User: The target is the IrrE N-terminal-like domain-containing protein from Companilactobacillus.

Target sequence: MSDVTTYLLNYALDNHIGFELLNGIDSDWPSLAIPERNMMFINTNWYKQEELPMVVAHEIGHMLNGDSCYMYDKSGVGKINAESAANKVAIDLLLQYCKDYDIHFNSYIMFLQQFCIPLRYEYIAKRKMVVM

Starting minibinder: PTLEERLEAAKERAKKIVKKAAAKQGDTKSVPRILSASENPQRNLIRLVLLASKKLFYVEIDPKGKADVLQLN

Co-folded model of the target and the binder:
């Protein structure tokens, strides 16, 4: 397990966020969060292992925001907003990891690429990295 | 009973619950497998994840023996 994934899981433990790591399941089973149960389920058999830090950070984002997967069934706009909010929290967590480990990037685009963050978040990443 | 004894009893009970849930979906042949089982002492819950065929089930058992099951996929 990578250093950044370990950091994120320790963050979850420190913040009383429940999680289970599932390895004996399909490699394309999407990780999910159920905040009302204080549980997130992380597929550690994920087929794109390079995405796993962002996957974990994203689910922590859902747990912190209280975004239940059952709320998505009612509105497509609500789902888009919840996913975007979770990704913004994930970016904060990954930037904090980089700060704590004295990891520097020559550009915010390299940060996004390192953690498999969609490029549409470039403006947000730029703003957050300028004030670092 | 010890934590180990309580976890083993919970595993057997969870297998029966999941087997019944899978049978309601027409799957009478799969044998549920435990993927994880643990106690959360803050909430005093036993939490289990089981696999039956390709379906994942999350089971919570409280101290009074009430069980709750969710299908994850």
């Amino acid at each position: 397990m990578s250093d950044v994934t370990t950091y994120l899981l320790n963050y979850a433990l420190d913040n009383h966020i429940g999680f289970e790591l599932l390895n004996g399941i399909d490699s394309d089973w999407p990780s999910l969060a159920i905040p009302e149960r204080n549980m997130m389920f992380i597929n550690t058999n994920w087929y794109k292992q390079e995405e796993l830090p962002m996957v974990v950070a994203h689910e922590i984002g859902h747990m912190l925001n209280g975004d239940s997967c059952y709320m998505y069934d009612k509105s497509g706009v609500g789902k888009i907003n919840a996913e975007s909010a979770a990704n913004k929290v994930a970016i904060d967590l990954l930037l904090q990891y980089c700060k704590d480990y004295d990891i520097h990037f020559n550009s915010y685009i390299m940060f996004l690429q390192q953690f498999c963050i969609p490029l549409r978040y470039e403006y947000i990443a730029k703003r957050k990295m300028v004030v670092m | 009973p010890t934590l180990e004894e309580r976890l083993e009893a919970a595993k057997e009970r969870a297998k029966k619950i999941v087997k019944k849930a899978a049978a309601k979906q027409g799957d009478t042949k799969s044998v549920p497998r435990i993927l994880s089982a643990s106690e959360n002492p803050q909430r005093n819950l036993i939490r289990l994840v089981l696999l039956a065929s390709k379906k994942l089930f999350y089971v919570e058992i409280d101290p009074k023996g009430k069980a709750d099951v969710l299908q994850l996929n």

Every structure and outcome here reflects how a prediction model sees the interface, and none comes from an experiment.

What does A10G/R47Y do in the binder?

Expert: A10, in the first helix, has no lasting contact with the target. R47, on the second strand, hydrogen-bonds to the backbone of target R37 and rests against target M39. The pair is predicted to stabilize the complex greatly, so this variant becomes the template, the design that receives further mutations.

Y47 still meets target M39 and now lies against target E20, forming a hydrogen bond to it. Binder Q42 gains a hydrogen bond to target N38, while binder R43 comes near the likewise positive target R37. Tyrosine plausibly suits this spot by offering a ring to the methionine and a hydroxyl to the carboxylate, but its effect cannot be separated from that of A10G.

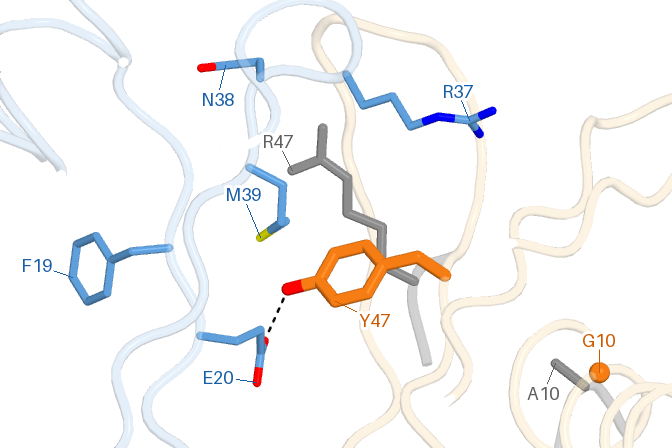
R47Y and A10G with target F19, E20, R37, N38 and M39, showing old side chains in gray, new ones in orange and target residues in blue. The close-ups each come from a single predicted structure, whose polar contacts are dashed; the description keeps to bonds found in a majority of the models.

User: What about N40T/L51M?

Expert: N40, on the first strand, grazes target R37 and N38, and L51, on the second, just reaches target G24. These mutations are predicted to destabilize the complex, so the template stays. Neither new residue holds a contact, and the binder shifts. Its L35 and S36 settle against target I25 and F41, but the hydrogen bonds from its S36, Q42 and R43 disappear. A new one from binder S38 to target E20 apparently does not compensate.

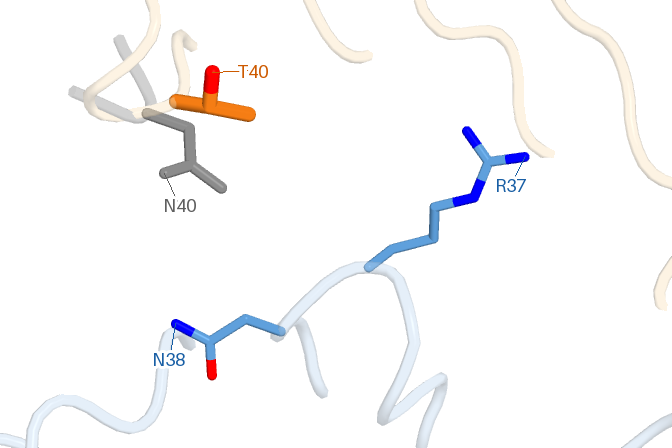
N40T beside target R37 and N38.

User: How does L56A fare?

Expert: L56, on the third strand, lies against target I25 and W29. Alanine here is predicted to destabilize the complex and is not kept. It only brushes those two residues, probably because a methyl group is too short to cover this hydrophobic patch. New contacts from binder L35 to target G24 and binder L72 to target L32 do not make up the difference.

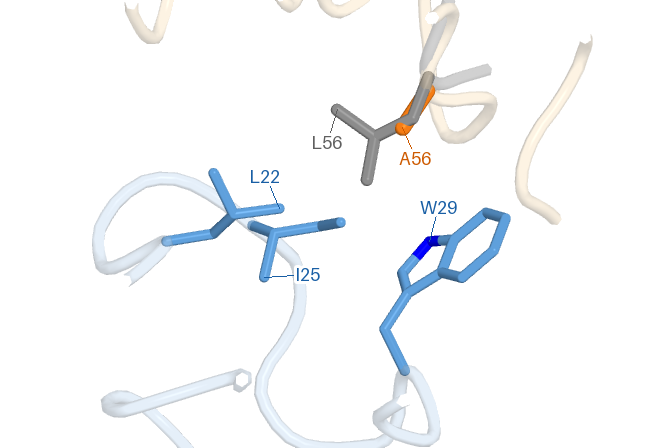
L56A with target L22, I25 and W29.

User: And S38Y?

Expert: Binder S38, on the first strand, makes only glancing contact with target E20. The mutation is predicted to destabilize the complex strongly and is dropped. The tyrosine presses against E20, but binder Q42 loses its hydrogen bond to target N38, and binder K54 its salt bridge to target D26. Making room for the ring may disturb the fit elsewhere.

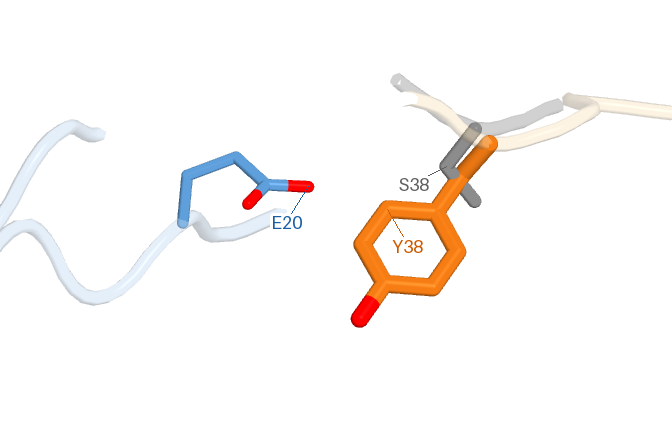
S38Y next to target E20.

User: What happens with L56V?

Expert: This replaces the same leucine that touches target I25 and W29. Valine is predicted to stabilize the complex, and the template now carries A10G/R47Y/L56V. V56 keeps the contact with target W29, binder L72 joins it there, and binder K54 rests against target D26. Given the alanine result, a compact branched side chain seems to supply enough hydrophobic surface while letting its neighbors settle in.

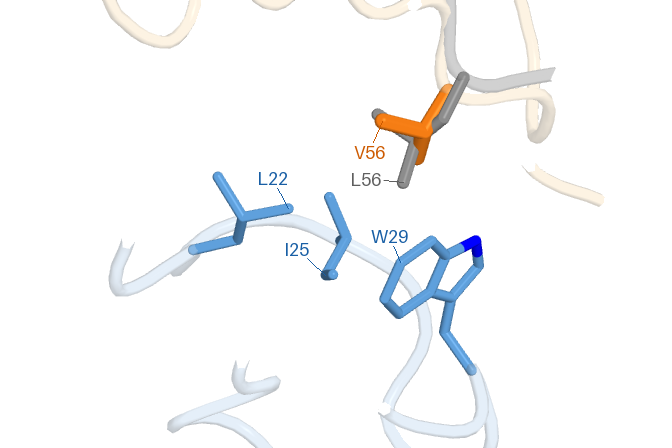
L56V with target L22, I25 and W29.

User: What does Y47F/K54D do?

Expert: Y47 hydrogen-bonds to target E20 and lies against both it and target M39, while K54, in a loop, touches target D26. Together the mutations are predicted to destabilize the complex, and neither is kept. Both new residues lack steady contacts. The binder moves, pairing its R33 with target D26 and placing its L35 on target I25 and W29, but giving up the hydrogen bonds from its S36, Q42 and R43. The missing hydroxyl, repulsion between binder D54 and target D26, or both could be responsible.

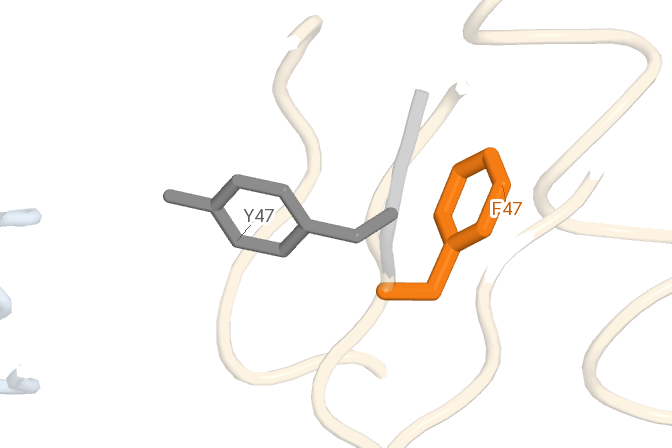
Y47F, with the old binder laid onto the new pose and no target residue close enough to draw.

User: How about S36Y/N73F?

Expert: S36, on the first strand, hydrogen-bonds to target E20, and N73, at the binder's C-terminus, leans on target W29. This variant is predicted to destabilize the complex severely and is set aside. The binder cannot be placed with confidence, so its new contacts are unknown. Tyrosine may be too long to reproduce the serine's hydrogen bond, though the phenylalanine could also contribute.

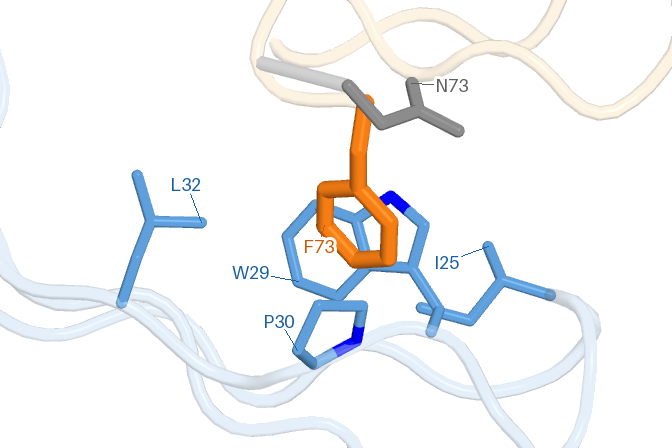
N73F laid onto the template's pose, with target I25, W29, P30 and L32.

User: And L70K/N73H?

Expert: Binder L70, on the fourth strand, lies along target R37, and N73 touches target W29. The prediction is a strongly destabilized complex, leaving the template unchanged. No reliable arrangement emerges. Lysine would bring a positive charge near the target's arginine, a plausible penalty, but the histidine's share is unknown.

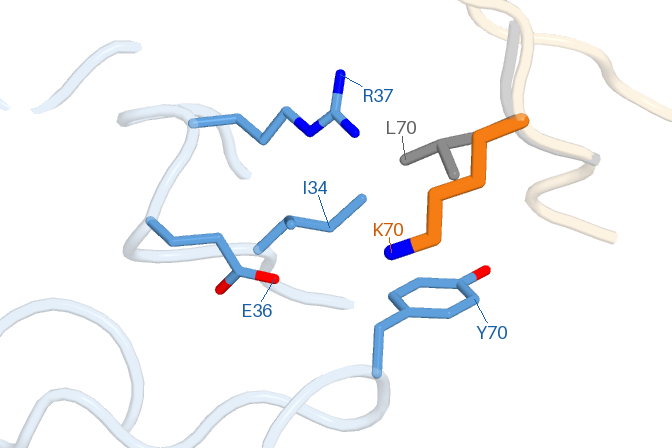
L70K laid onto the template's pose, with target I34, E36, R37 and Y70.

User: What comes of Y47K/Q71A?

Expert: Y47 engages target E20 and M39, and Q71, on the fourth strand, makes a backbone hydrogen bond to target Y70. The combination is predicted to destabilize the complex and is not carried forward. A71 preserves the backbone bond. K47 forms a salt bridge with target E20, which binder V49 now touches too, but no longer covers target M39. Contacts from binder K54 to target D26 and binder Y58 to target R37 also go. Charge pairing may be a poor substitute for the tyrosine's ring, although Q71A could matter as well.

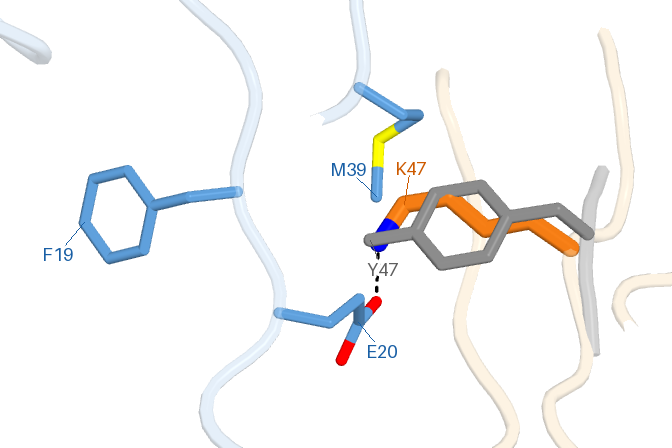
Y47K with target F19, E20 and M39.

User: What about S36L/Y47R?

Expert: S36 and Y47 both hydrogen-bond to target E20, and Y47 also covers target M39. Replacing them is predicted to destabilize the complex greatly, so both stay. The binder's position is too uncertain to read contacts from. The starting design has a defined interface with R47, which suggests that the trouble involves leucine's inability to hydrogen-bond through its side chain, or the loss of both hydroxyls at once.

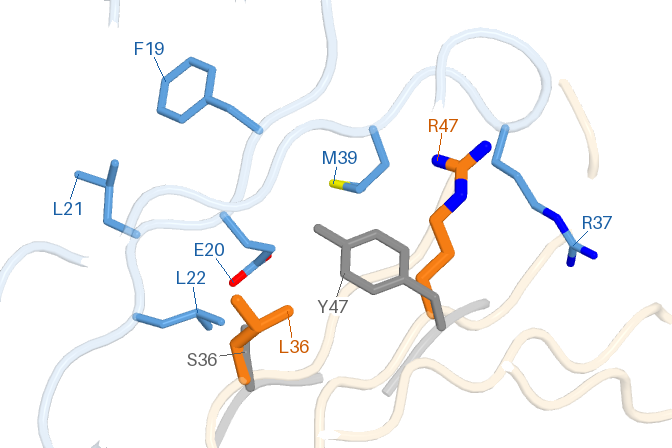
Y47R and S36L laid onto the template's pose, with target F19, E20, L21, L22, R37 and M39.

User: How does N40E do?

Expert: N40 lightly touches target R37 and N38. This single mutation is predicted to destabilize the complex sharply and is discarded. Despite the nearby arginine, the glutamate finds no steady partner. The binder repositions, bringing its L35, L48 and Y58 against target I25, F41 and I34, respectively, and losing the hydrogen bonds from its S36, Q42 and R43. The variant containing N40T also shifts, so asparagine may help set the binder's position, though its sparse contacts do not explain how.

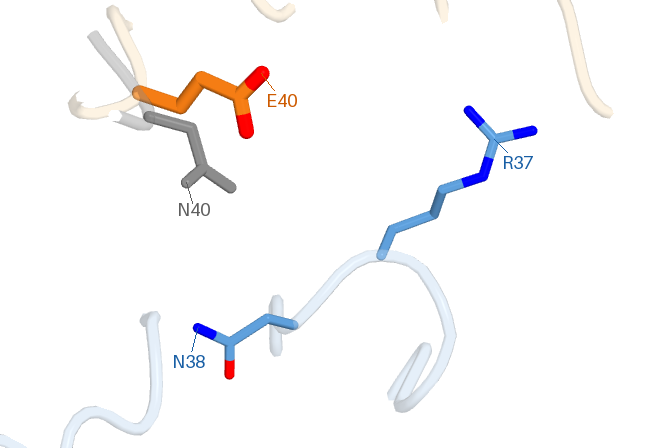
N40E beside target R37 and N38.

User: And K54P/E60D?

Expert: K54 touches target D26, while E60, on the third strand, lies against target R37 and forms a salt bridge with it. The pair is predicted to destabilize the complex, and the template stands. P54 only skims target D26 and W29. D60 keeps the salt bridge without the close packing, and target R37 also loses its backbone hydrogen bond with binder R43 and its contact with binder L70. The shorter acid may hold the arginine less snugly, or proline may distort the loop.

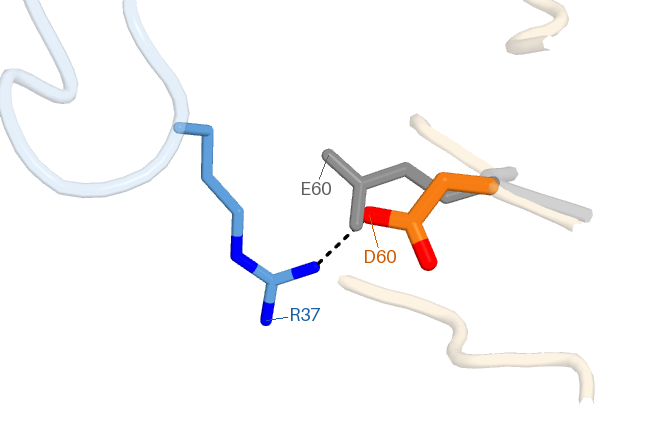
E60D next to target R37.

User: What does Y58W/L70G do?

Expert: Y58, on the third strand, spans target R37, M39 and F41, and binder L70 flanks the same arginine. A large destabilization is predicted, so neither mutation is adopted. The binder shifts: W58 meets target I34 and R37 and hydrogen-bonds to target Y70, while G70 holds no contact. Binder S36 and R43 lose their hydrogen bonds, although binder N40 gains one to the backbone of target R37. The larger ring may not fit the tyrosine's site, and glycine may both leave a gap and weaken its strand.

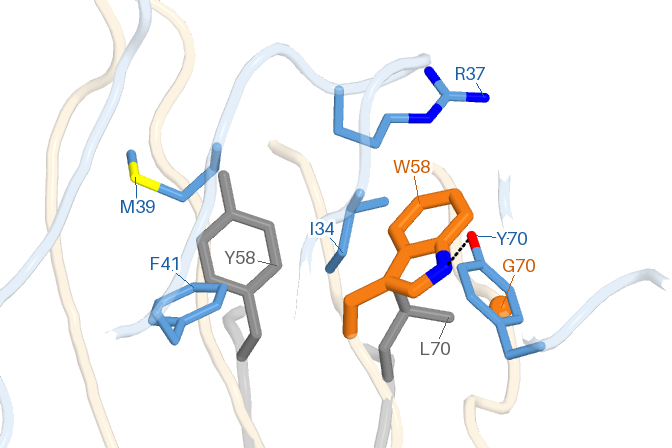
Y58W and L70G with target I34, R37, M39, F41 and Y70.

User: How about R43Y/Y58H?

Expert: R43, in a loop, sits against target R37 despite their like charges and hydrogen-bonds to its backbone. Y58 covers target R37, M39 and F41. These mutations are predicted to destabilize the complex heavily and are left behind. Y43 has no steady partner, and H58 hydrogen-bonds to target R37 and touches F41 but not M39. Binder R33 and L35 gain contacts around target G24, while binder Q42 and Y47 lose theirs with target N38 and E20. Any relief from charge repulsion seems outweighed by lost packing and hydrogen bonds.

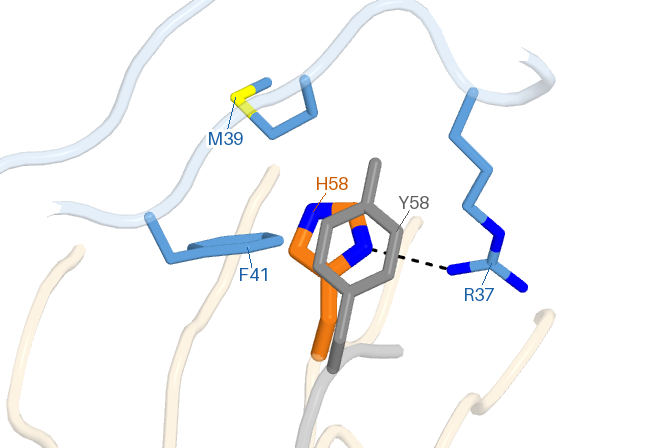
Y58H with target R37, M39 and F41.

User: What happens with Y58M/L70Q?

Expert: Both original residues border target R37, and Y58 also reaches target M39 and F41. The variant is predicted to destabilize the complex markedly, by a wide margin, and is not kept. No dependable placement is found. A flexible methionine and a polar glutamine may fail to rebuild the surface that the ring and leucine provide.

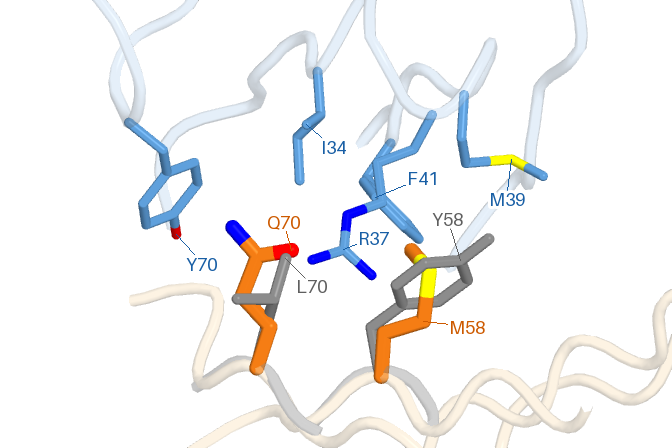
Y58M and L70Q laid onto the template's pose, with target I34, R37, M39, F41 and Y70.

User: And S38A?

Expert: Binder S38 only brushes target E20. Alanine is predicted to leave the complex about as stable as before, so the template keeps serine. A38 makes no lasting contact. Taken with S38Y, this suggests that small size matters more here than the hydroxyl.

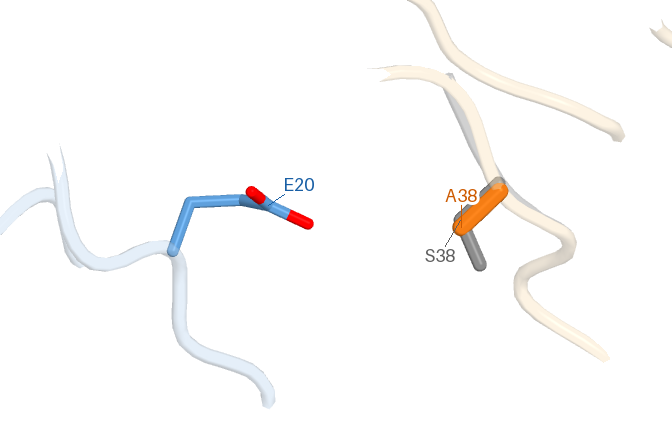
S38A next to target E20.

User: Which design is best overall, and what does this target want from a binder?

Expert: The best is A10G/R47Y/L56V, which has a confidently modelled interface and is predicted to form a far more stable complex than the starting design.

Its sequence is: PTLEERLEAGKERAKKIVKKAAAKQGDTKSVPRILSASENPQRNLIYLVLLASKKVFYVEIDPKGKADVLQLN

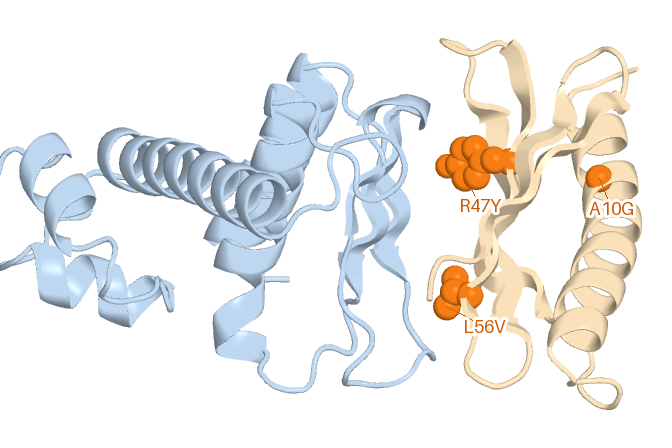
The whole final complex, with the target in pale blue, the binder in pale orange and side chains that differ from the start as orange spheres.

The predictions favor a binder whose strands present two hydroxyls to target E20, from S36 and Y47, with the tyrosine also covering target M39. They favor surrounding target R37 with the binder's acidic E60 and D68 and the packing surfaces of its Y58 and L70, while binder R43 and Q42 hydrogen-bond to the target's R37 backbone and N38. Hydrophobic contact comes from binder Y58 on target M39 and F41, binder V49 on target L22, and binder L72 on target W29, L32 and F41. At binder position 56, facing target W29, valine is preferred to both leucine and alanine.

Single mutations argue against a bulky ring at binder position 38 and glutamate at 40. The predictions also disfavor variants that enlarge binder S36 or replace its Y47, Y58 or L70, though that evidence comes from paired mutations and cannot be assigned to one position alone.